Engineer: A loop histidine sits amid the binding site on our target, the Cupin 2 conserved barrel domain-containing protein from Leucobacter sp. 7(1).

The target's sequence is: MGAAPPRVIGATPVAPPAGHTGKPDQISPTKGTMTLISLPTLHEELRAEAEAAGTPLARRHITAGARLQQLAIWLPAGGVLPEHGNPGEARLHILSGQVRFIEIGAERTHTLVAGDLFAVPDALHRVEADTESLLLLSFVPGAELHTPA

The starting minibinder is: SPEAEEELRRAYREVNRAAFRLFLNPNEEQRERAIRALDTFLDILRRHFRNSPDYRRIYRGYRRVRERLAQ

Co-folded model of the target and the binder:
């Protein structure tokens, strides 16, 4: 629940295996104006992108500063973000829909709905969309998190 | 022991980082890095923390992720 995730053994994983995603999607670059992003328009674009490509989700790296990164993620109803880790300091904002955030090994599930802002715990997790959803992940990568060229 | 706890914390951080890198850029290199990070974490957990109250739940959960990635 509300407690900060433990830094040691207390990080509590639980999850069914992922394996329900098809091909990994590509993270697409931001289109249009670099300083103004219409989130409703982005929602429509990501849905259309996933439908056209036949991918199980769509993601877009929103224009980022030197440290702060933001990733928009679209999921259909029943869609899944497979197990992944915390990138450092991160916040997940539910812009539309309803999802379950499932911590691996913790047997903890958080139901998140549109308007919620959630501090991503320091644990592996999976996200399952109950309805078509648009998520915004904002993060500052930890030291040593490095994207190869 | 304090040494084992620090080793576990480092391995845990690496699991999180590697899994996130794989999420951002799915490819075989990142998948292999994530598997190695999980193997290191699981080995430390099994060898030094087998009697911890949460051991079974943590080990089983993270092993399942590791096995999914290895398929």
């Amino acid at each position: 629940m509300g407690a900060a995730p433990p830094r040691v053994i207390g990080a509590t994983p639980v999850a069914p295996p992922a394996g329900h995603t098809g091909k990994p999607d590509q993270i697409s670059p931001t289109k249009g104006t670099m300083t103004l992003i219409s989130l409703p328009t982005l929602h429509e674009e990501l849905r259309a992108e996933a439908e056209a490509a036949g991918t199980p989700l769509a993601r877009r790296h929103i224009t980022a500063g030197a440290r702060l990164q933001q990733l928009a993620i679209w999921l259909p109803a029943g869609g899944v973000l497979p197990e992944h880790g915390n990138p450092g300091e991160a916040r997940l904002h539910i812009l539309s829909g309803q999802v379950r955030f499932i911590e691996i090994g913790a047997e903890r599930t958080h139901t998140l709905v549109a308007g919620d802002l959630f501090a991503v715990p320091d644990a592996l997790h999976r996200v399952e969309a109950d309805t078509e959803s648009l998520l915004l992940l904002s993060f500052v990568p930890g030291a040593e998190l490095h994207t190869p060229a | 022991s304090p040494e084992a706890e620090e080793e576990l914390r480092r391995a845990y951080r690496e699991v999180n980082r590697a899994a996130f890198r794989l999420f951002l850029n799915p490819n075989e290199e990142q998948r292999e890095r994530a598997i190695r990070a999980l193997d290191t974490f699981l080995d430390i957990l099994r060898r030094h923390f087998r009697n911890s109250p949460d051991y079974r739940r943590i080990y089983r959960g993270y092993r399942r992720v590791r096995e999914r990635l290895a398929q």

Analyst: That is target H84, which meets A19 and F23 on the binder's first helix, while the third helix lies against target E83, I104 and L124. Every structure and binding outcome here is a computed prediction, not a measurement.

Engineer: Is A19->Q predicted to impair binding?

Analyst: Yes, predicted binding is impaired. Glutamine keeps the contact with target H84 and adds a hydrogen bond to E83's backbone, but the binder sits differently, which may outweigh that bond.

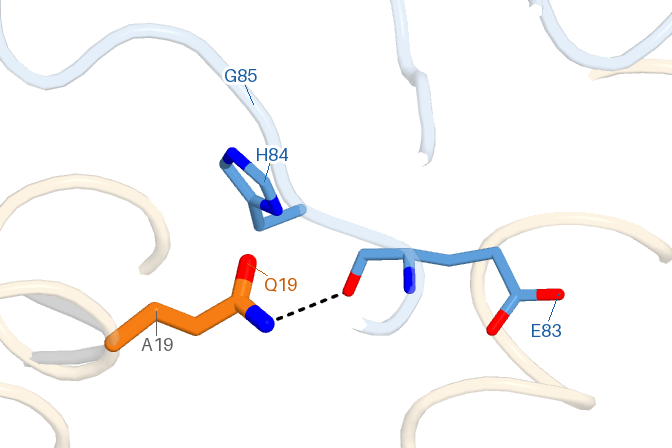
A19->Q beside target E83, H84 and G85, with the old side chain gray and overlaid on the new pose, the new one orange and target residues blue. The close-ups each come from a single predicted structure, whose polar contacts are dashed; some don't hold up in repeat predictions, and the text doesn't count them.

Engineer: Is the variant with F23->M and R64->Q expected to bind worse?

Analyst: Yes, worse in the model. Methionine keeps target L81 and H84 but loses the ring's packing against R59 and L71. Binder position 64 has no stable contact either way, so the missing ring is the likelier cause.

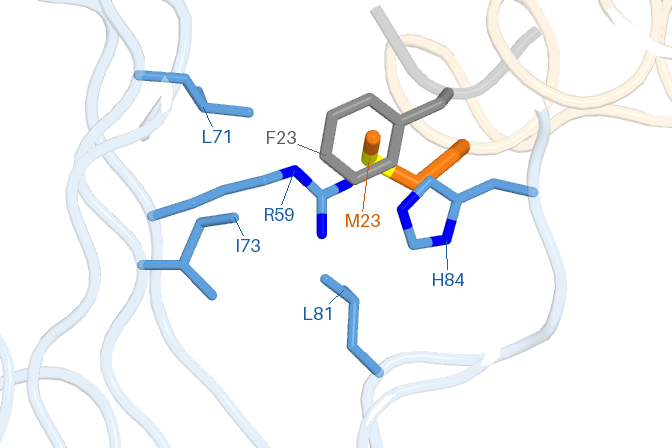
F23->M among target R59, L71, L81 and H84.

Engineer: Could V65->L cost the binder some predicted grip?

Analyst: Yes, the modelled grip loosens greatly. Valine rests against target E83 and L124, whereas leucine yields no reliable placement. Perhaps the longer side chain lacks room.

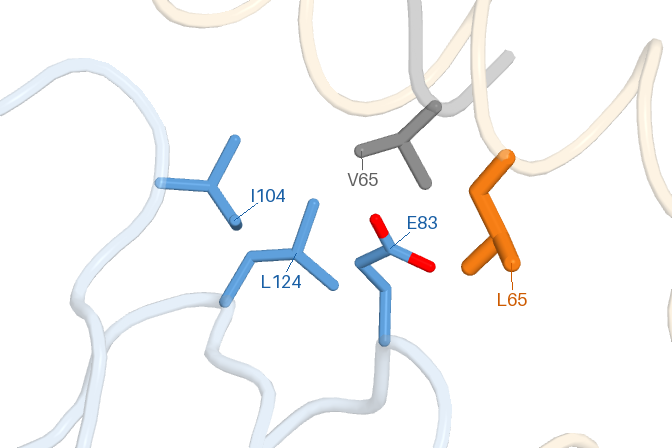
V65->L with target E83, I104 and L124.

Engineer: Does Y62->L impair modelled binding?

Analyst: Yes, it is predicted to. Leucine still touches target I104 but gives up tyrosine's packing and backbone hydrogen bond with L124. The binder shifts, and its Y12 and N16 bond to that backbone instead, apparently without compensating.

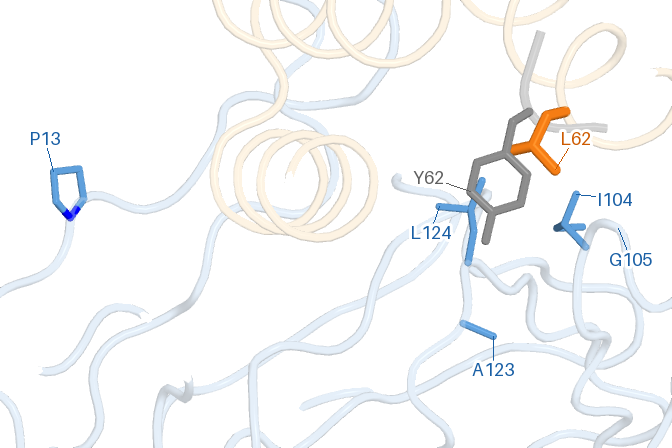
Y62->L near target I104 and L124.

Engineer: Should we expect the V65->N variant to bind worse?

Analyst: Yes, far worse by prediction, and its pose is uncertain. Asparagine is near valine's size but polar. With leucine also failing, the spot between target E83 and L124 seems to need something both compact and nonpolar.

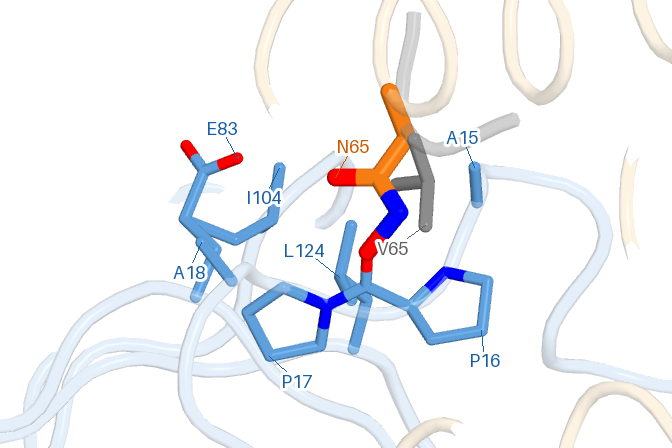
V65->N with target E83, I104 and L124.

Engineer: Could A19->M loosen the computed grip?

Analyst: No, the predicted grip tightens. Alanine reaches only target H84, while methionine also reaches E83 and L124, plausibly filling space without glutamine's polar tip. Although binder F23 loses its packing against target R59, this becomes the working design.

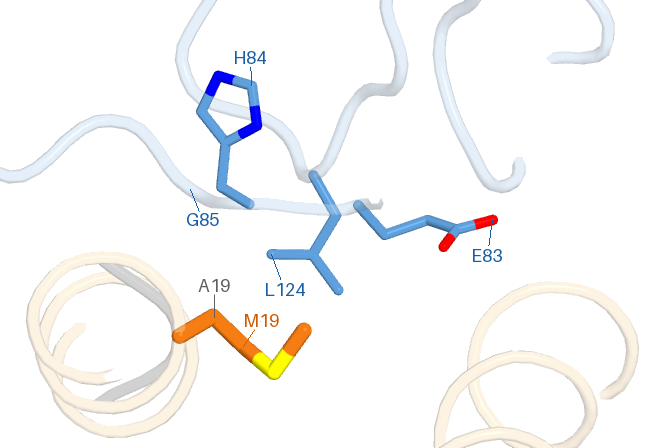
A19->M beside target E83, H84 and L124.

Engineer: Do M19->R and I58->L together impair predicted binding?

Analyst: Yes, modelled binding is severely impaired, and no trustworthy pose emerges. Arginine puts a charge where methionine lies against target H84 and L124, which may be costly. Binder I58 only grazes target G105 beforehand, but neither mutation is isolated.

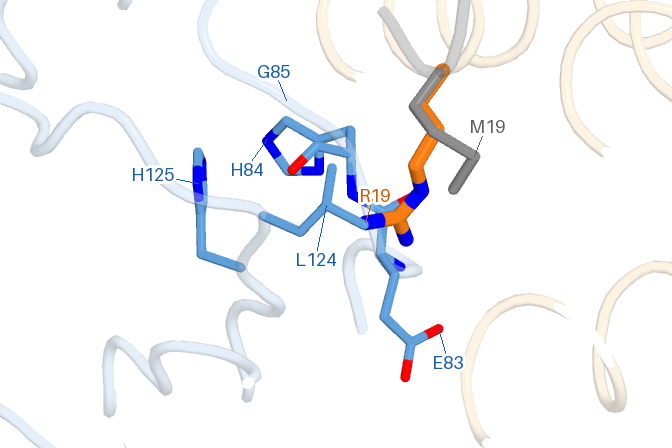
M19->R laid onto the earlier pose, near target E83, H84 and L124.

Engineer: Is the F20->Y variant predicted to bind worse?

Analyst: Yes, it is computed to be worse. The binder shifts, and the ring keeps target P87 and F139 but loses G85 and L137. The added hydroxyl probably suits this nonpolar patch poorly.

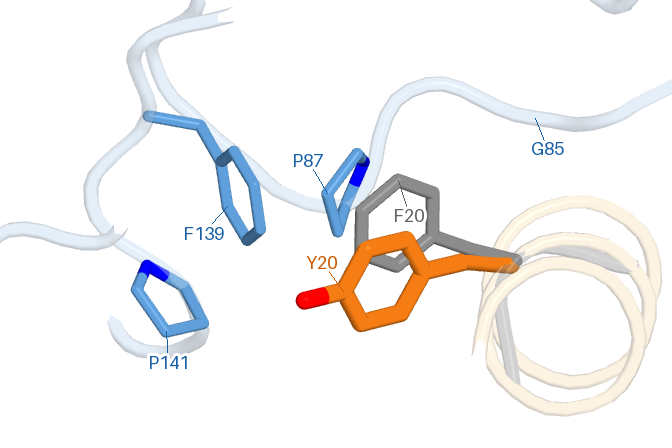
F20->Y overlaid beside target G85, P87 and F139.

Engineer: Could R57->Q with R68->I cost some modelled grip?

Analyst: No, the predicted grip stays about as before. Glutamine retains packing with target G105 and E107 but drops A106 and the hydrogen bond to G105. Isoleucine forfeits the salt bridge to target E83. Those interactions seem dispensable, though the working design stays unchanged.

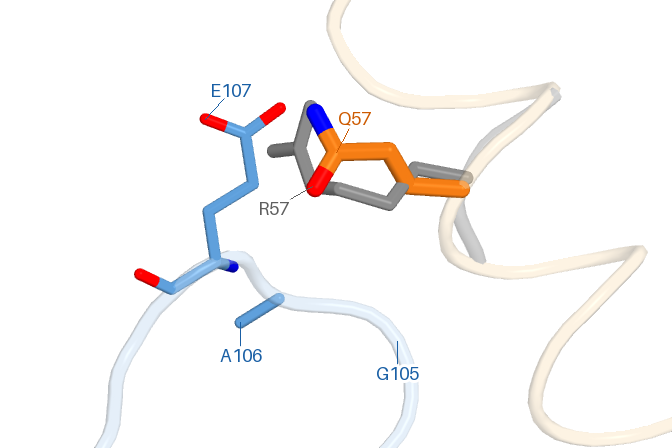
R57->Q overlaid beside target G105, A106 and E107.

Engineer: Do P26->R and R57->M impair computed binding?

Analyst: No, predicted binding is left intact. In a binder loop, proline skims target R59, whereas arginine lies against P82. Methionine preserves packing along target G105 to E107 without the hydrogen bond, again suggesting that bond matters little. Neither mutation is kept.

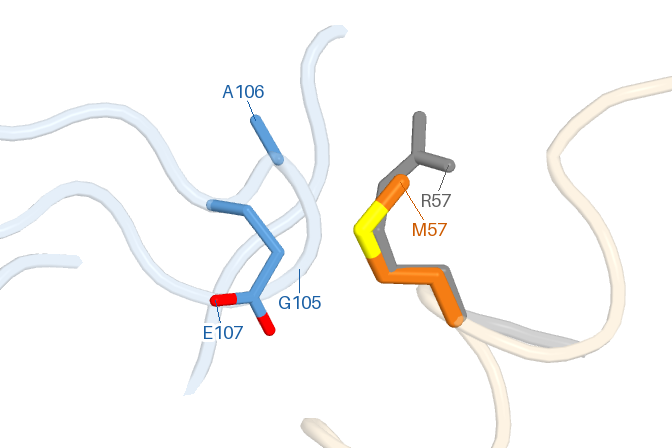
R57->M overlaid beside target G105, A106 and E107.

Engineer: Is the F23->N variant going to bind worse in the model?

Analyst: Yes, far worse by prediction. Asparagine adds a hydrogen bond to target R59 but abandons L71 and L81. Taken with the earlier methionine variant, this suggests those leucines favor a large hydrophobic partner.

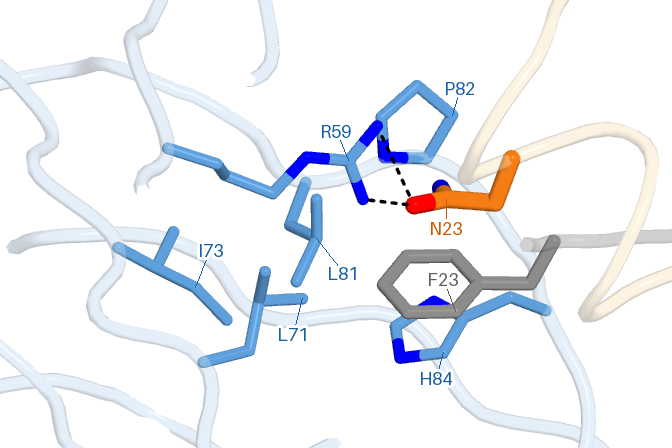
F23->N among target R59, L71, L81 and H84.

Engineer: Could I58->Y weaken the predicted grip?

Analyst: No, the modelled grip tightens. Where isoleucine only brushes target G105, tyrosine lies against G105 and A106, and binder R57 gains a hydrogen bond to the latter's backbone as the pose shifts. The ring's longer reach may explain the gain, and Y58 joins the working design.

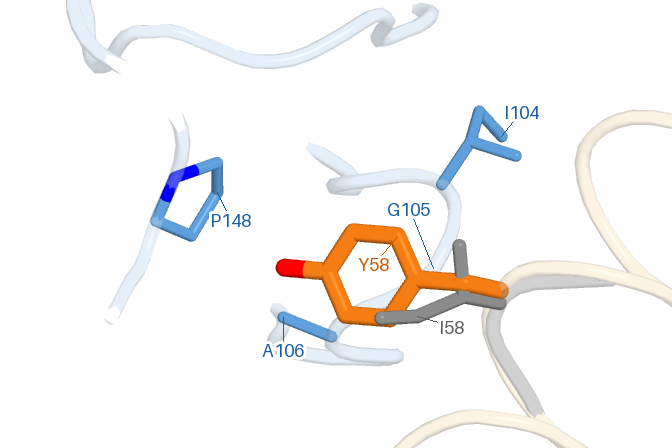
I58->Y overlaid beside target I104, G105 and A106.

Engineer: Does Y12->F impair predicted binding?

Analyst: No, computed binding is essentially intact. Removing the hydroxyl loses the hydrogen bond to target D122's backbone, but the ring now contacts I9 and A123 as well as D122. The trade looks even, and Y12 stays.

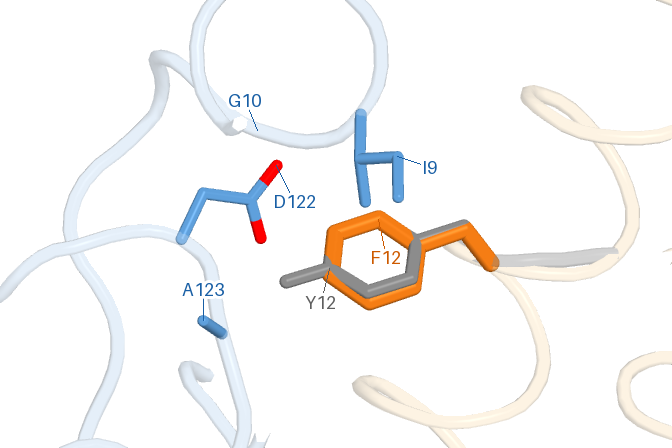
Y12->F overlaid beside target I9, D122 and A123.

Engineer: Is the variant with L24->M and R57->K expected to bind worse?

Analyst: No, better by prediction, and both enter the working design. Leucine hardly reaches target R59, H61 and L71, while methionine settles against I27. Lysine loses arginine's backbone hydrogen bonds and sits near the like charge of target R7. However, the shifted binder brings its S52 onto target P5 and its D54 onto target R7 and V8. That wider footprint may be the benefit, though neither mutation can take sole credit.

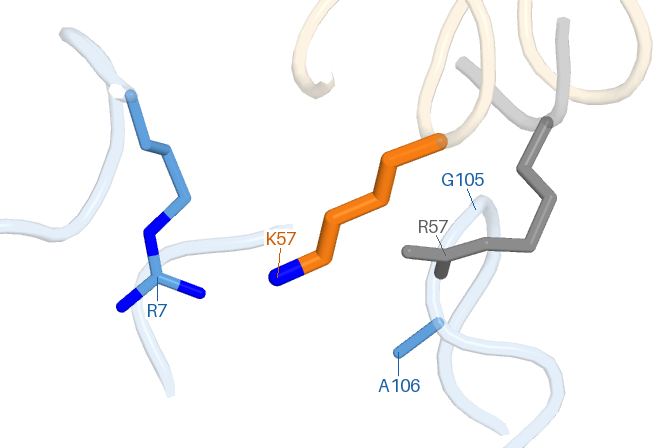
R57->K overlaid beside target R7, G105 and A106.

Engineer: Could V15->L with M19->A cost some computed grip?

Analyst: Yes, the predicted grip loosens sharply. Leucine touches target L124 as valine does, but alanine surrenders E83, H84 and L124. Binder E5, L8 and R9 also lose contacts with target V8 and I9. Losing methionine probably matters, given its earlier benefit, though leucine may contribute.

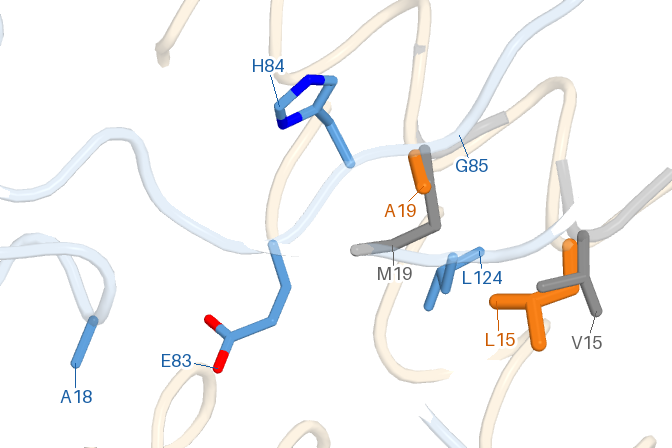
M19->A and V15->L near target E83, H84 and L124.

Engineer: Does F41->I impair modelled binding?

Analyst: Yes, predicted binding suffers. From the second helix, phenylalanine reaches target I9, while isoleucine makes no lasting contact. Binder E5 and L8 also come away from that target stretch, so the ring may help seat this edge of the interface.

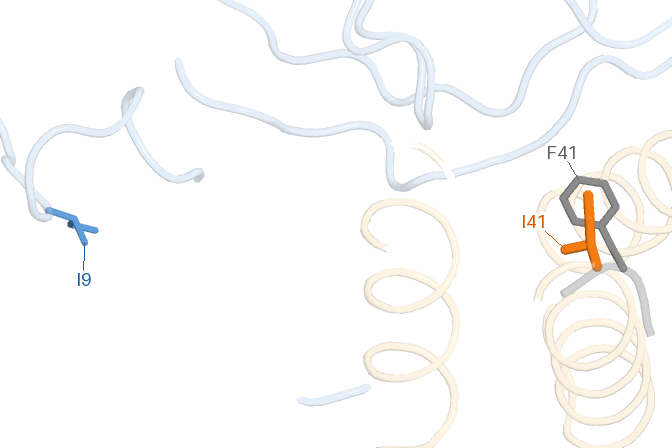
F41->I beside target I9.

Engineer: Is the variant with L22->Q and M24->T predicted to bind worse?

Analyst: Yes, worse in the model. Threonine loses methionine's contact with target I27 and only grazes R59, while contacts with V8 and I9 also slip. Binder position 22 has no stable target contact either way, but an indirect effect remains possible.

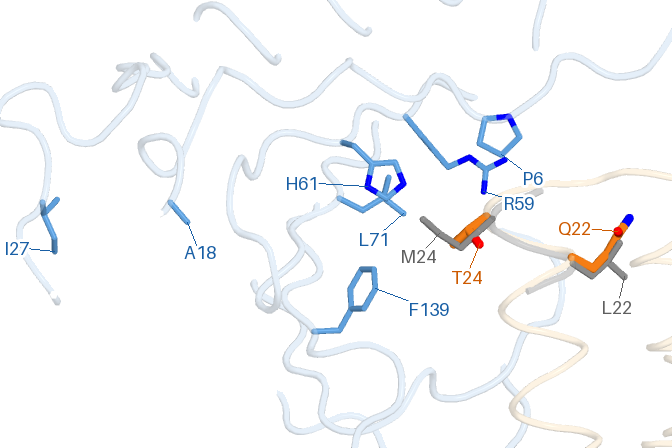
M24->T and L22->Q with target I27, R59 and H61.

Engineer: Which design comes out best overall?

Analyst: The working design carrying A19->M, L24->M, R57->K and I58->Y. It is predicted to bind far better than the start, with a confidently modelled interface.

Its sequence is: SPEAEEELRRAYREVNRAMFRLFMNPNEEQRERAIRALDTFLDILRRHFRNSPDYRKYYRGYRRVRERLAQ

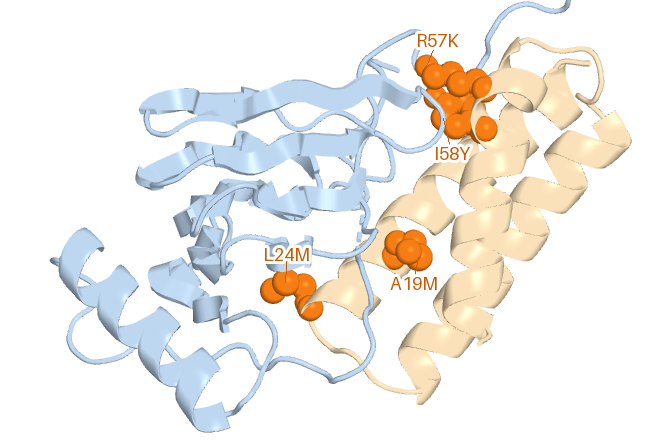
The final complex, with the target pale blue, the binder pale orange and side chains that differ from the start as orange spheres.

Engineer: What does this target want from a binder?

Analyst: The predictions favor well-fitted hydrophobic packing around target H84. On the binder's first helix, that means methionine at 19 against target E83, H84 and L124, phenylalanine at 20 against P87 and F139, and phenylalanine at 23 against L71 and L81. On the third helix, they favor tyrosine at 62 and compact valine at 65, both meeting target L124.

They also favor reaching the target's N-terminal stretch. In the final design, aromatic binder residues F41 and Y58 touch target I9, and binder D54 hydrogen-bonds to the backbone there. Binder M24 and K57 are favored as a pair, while the hydroxyl at 12 and the salt bridge from 68 appear optional.

The models argue against polar replacements at binder positions 19, 23 and 65, a hydroxyl at 20, leucine at 65, and giving up the rings at 41 or 62. An extra hydrogen bond should not be expected to make up for lost packing.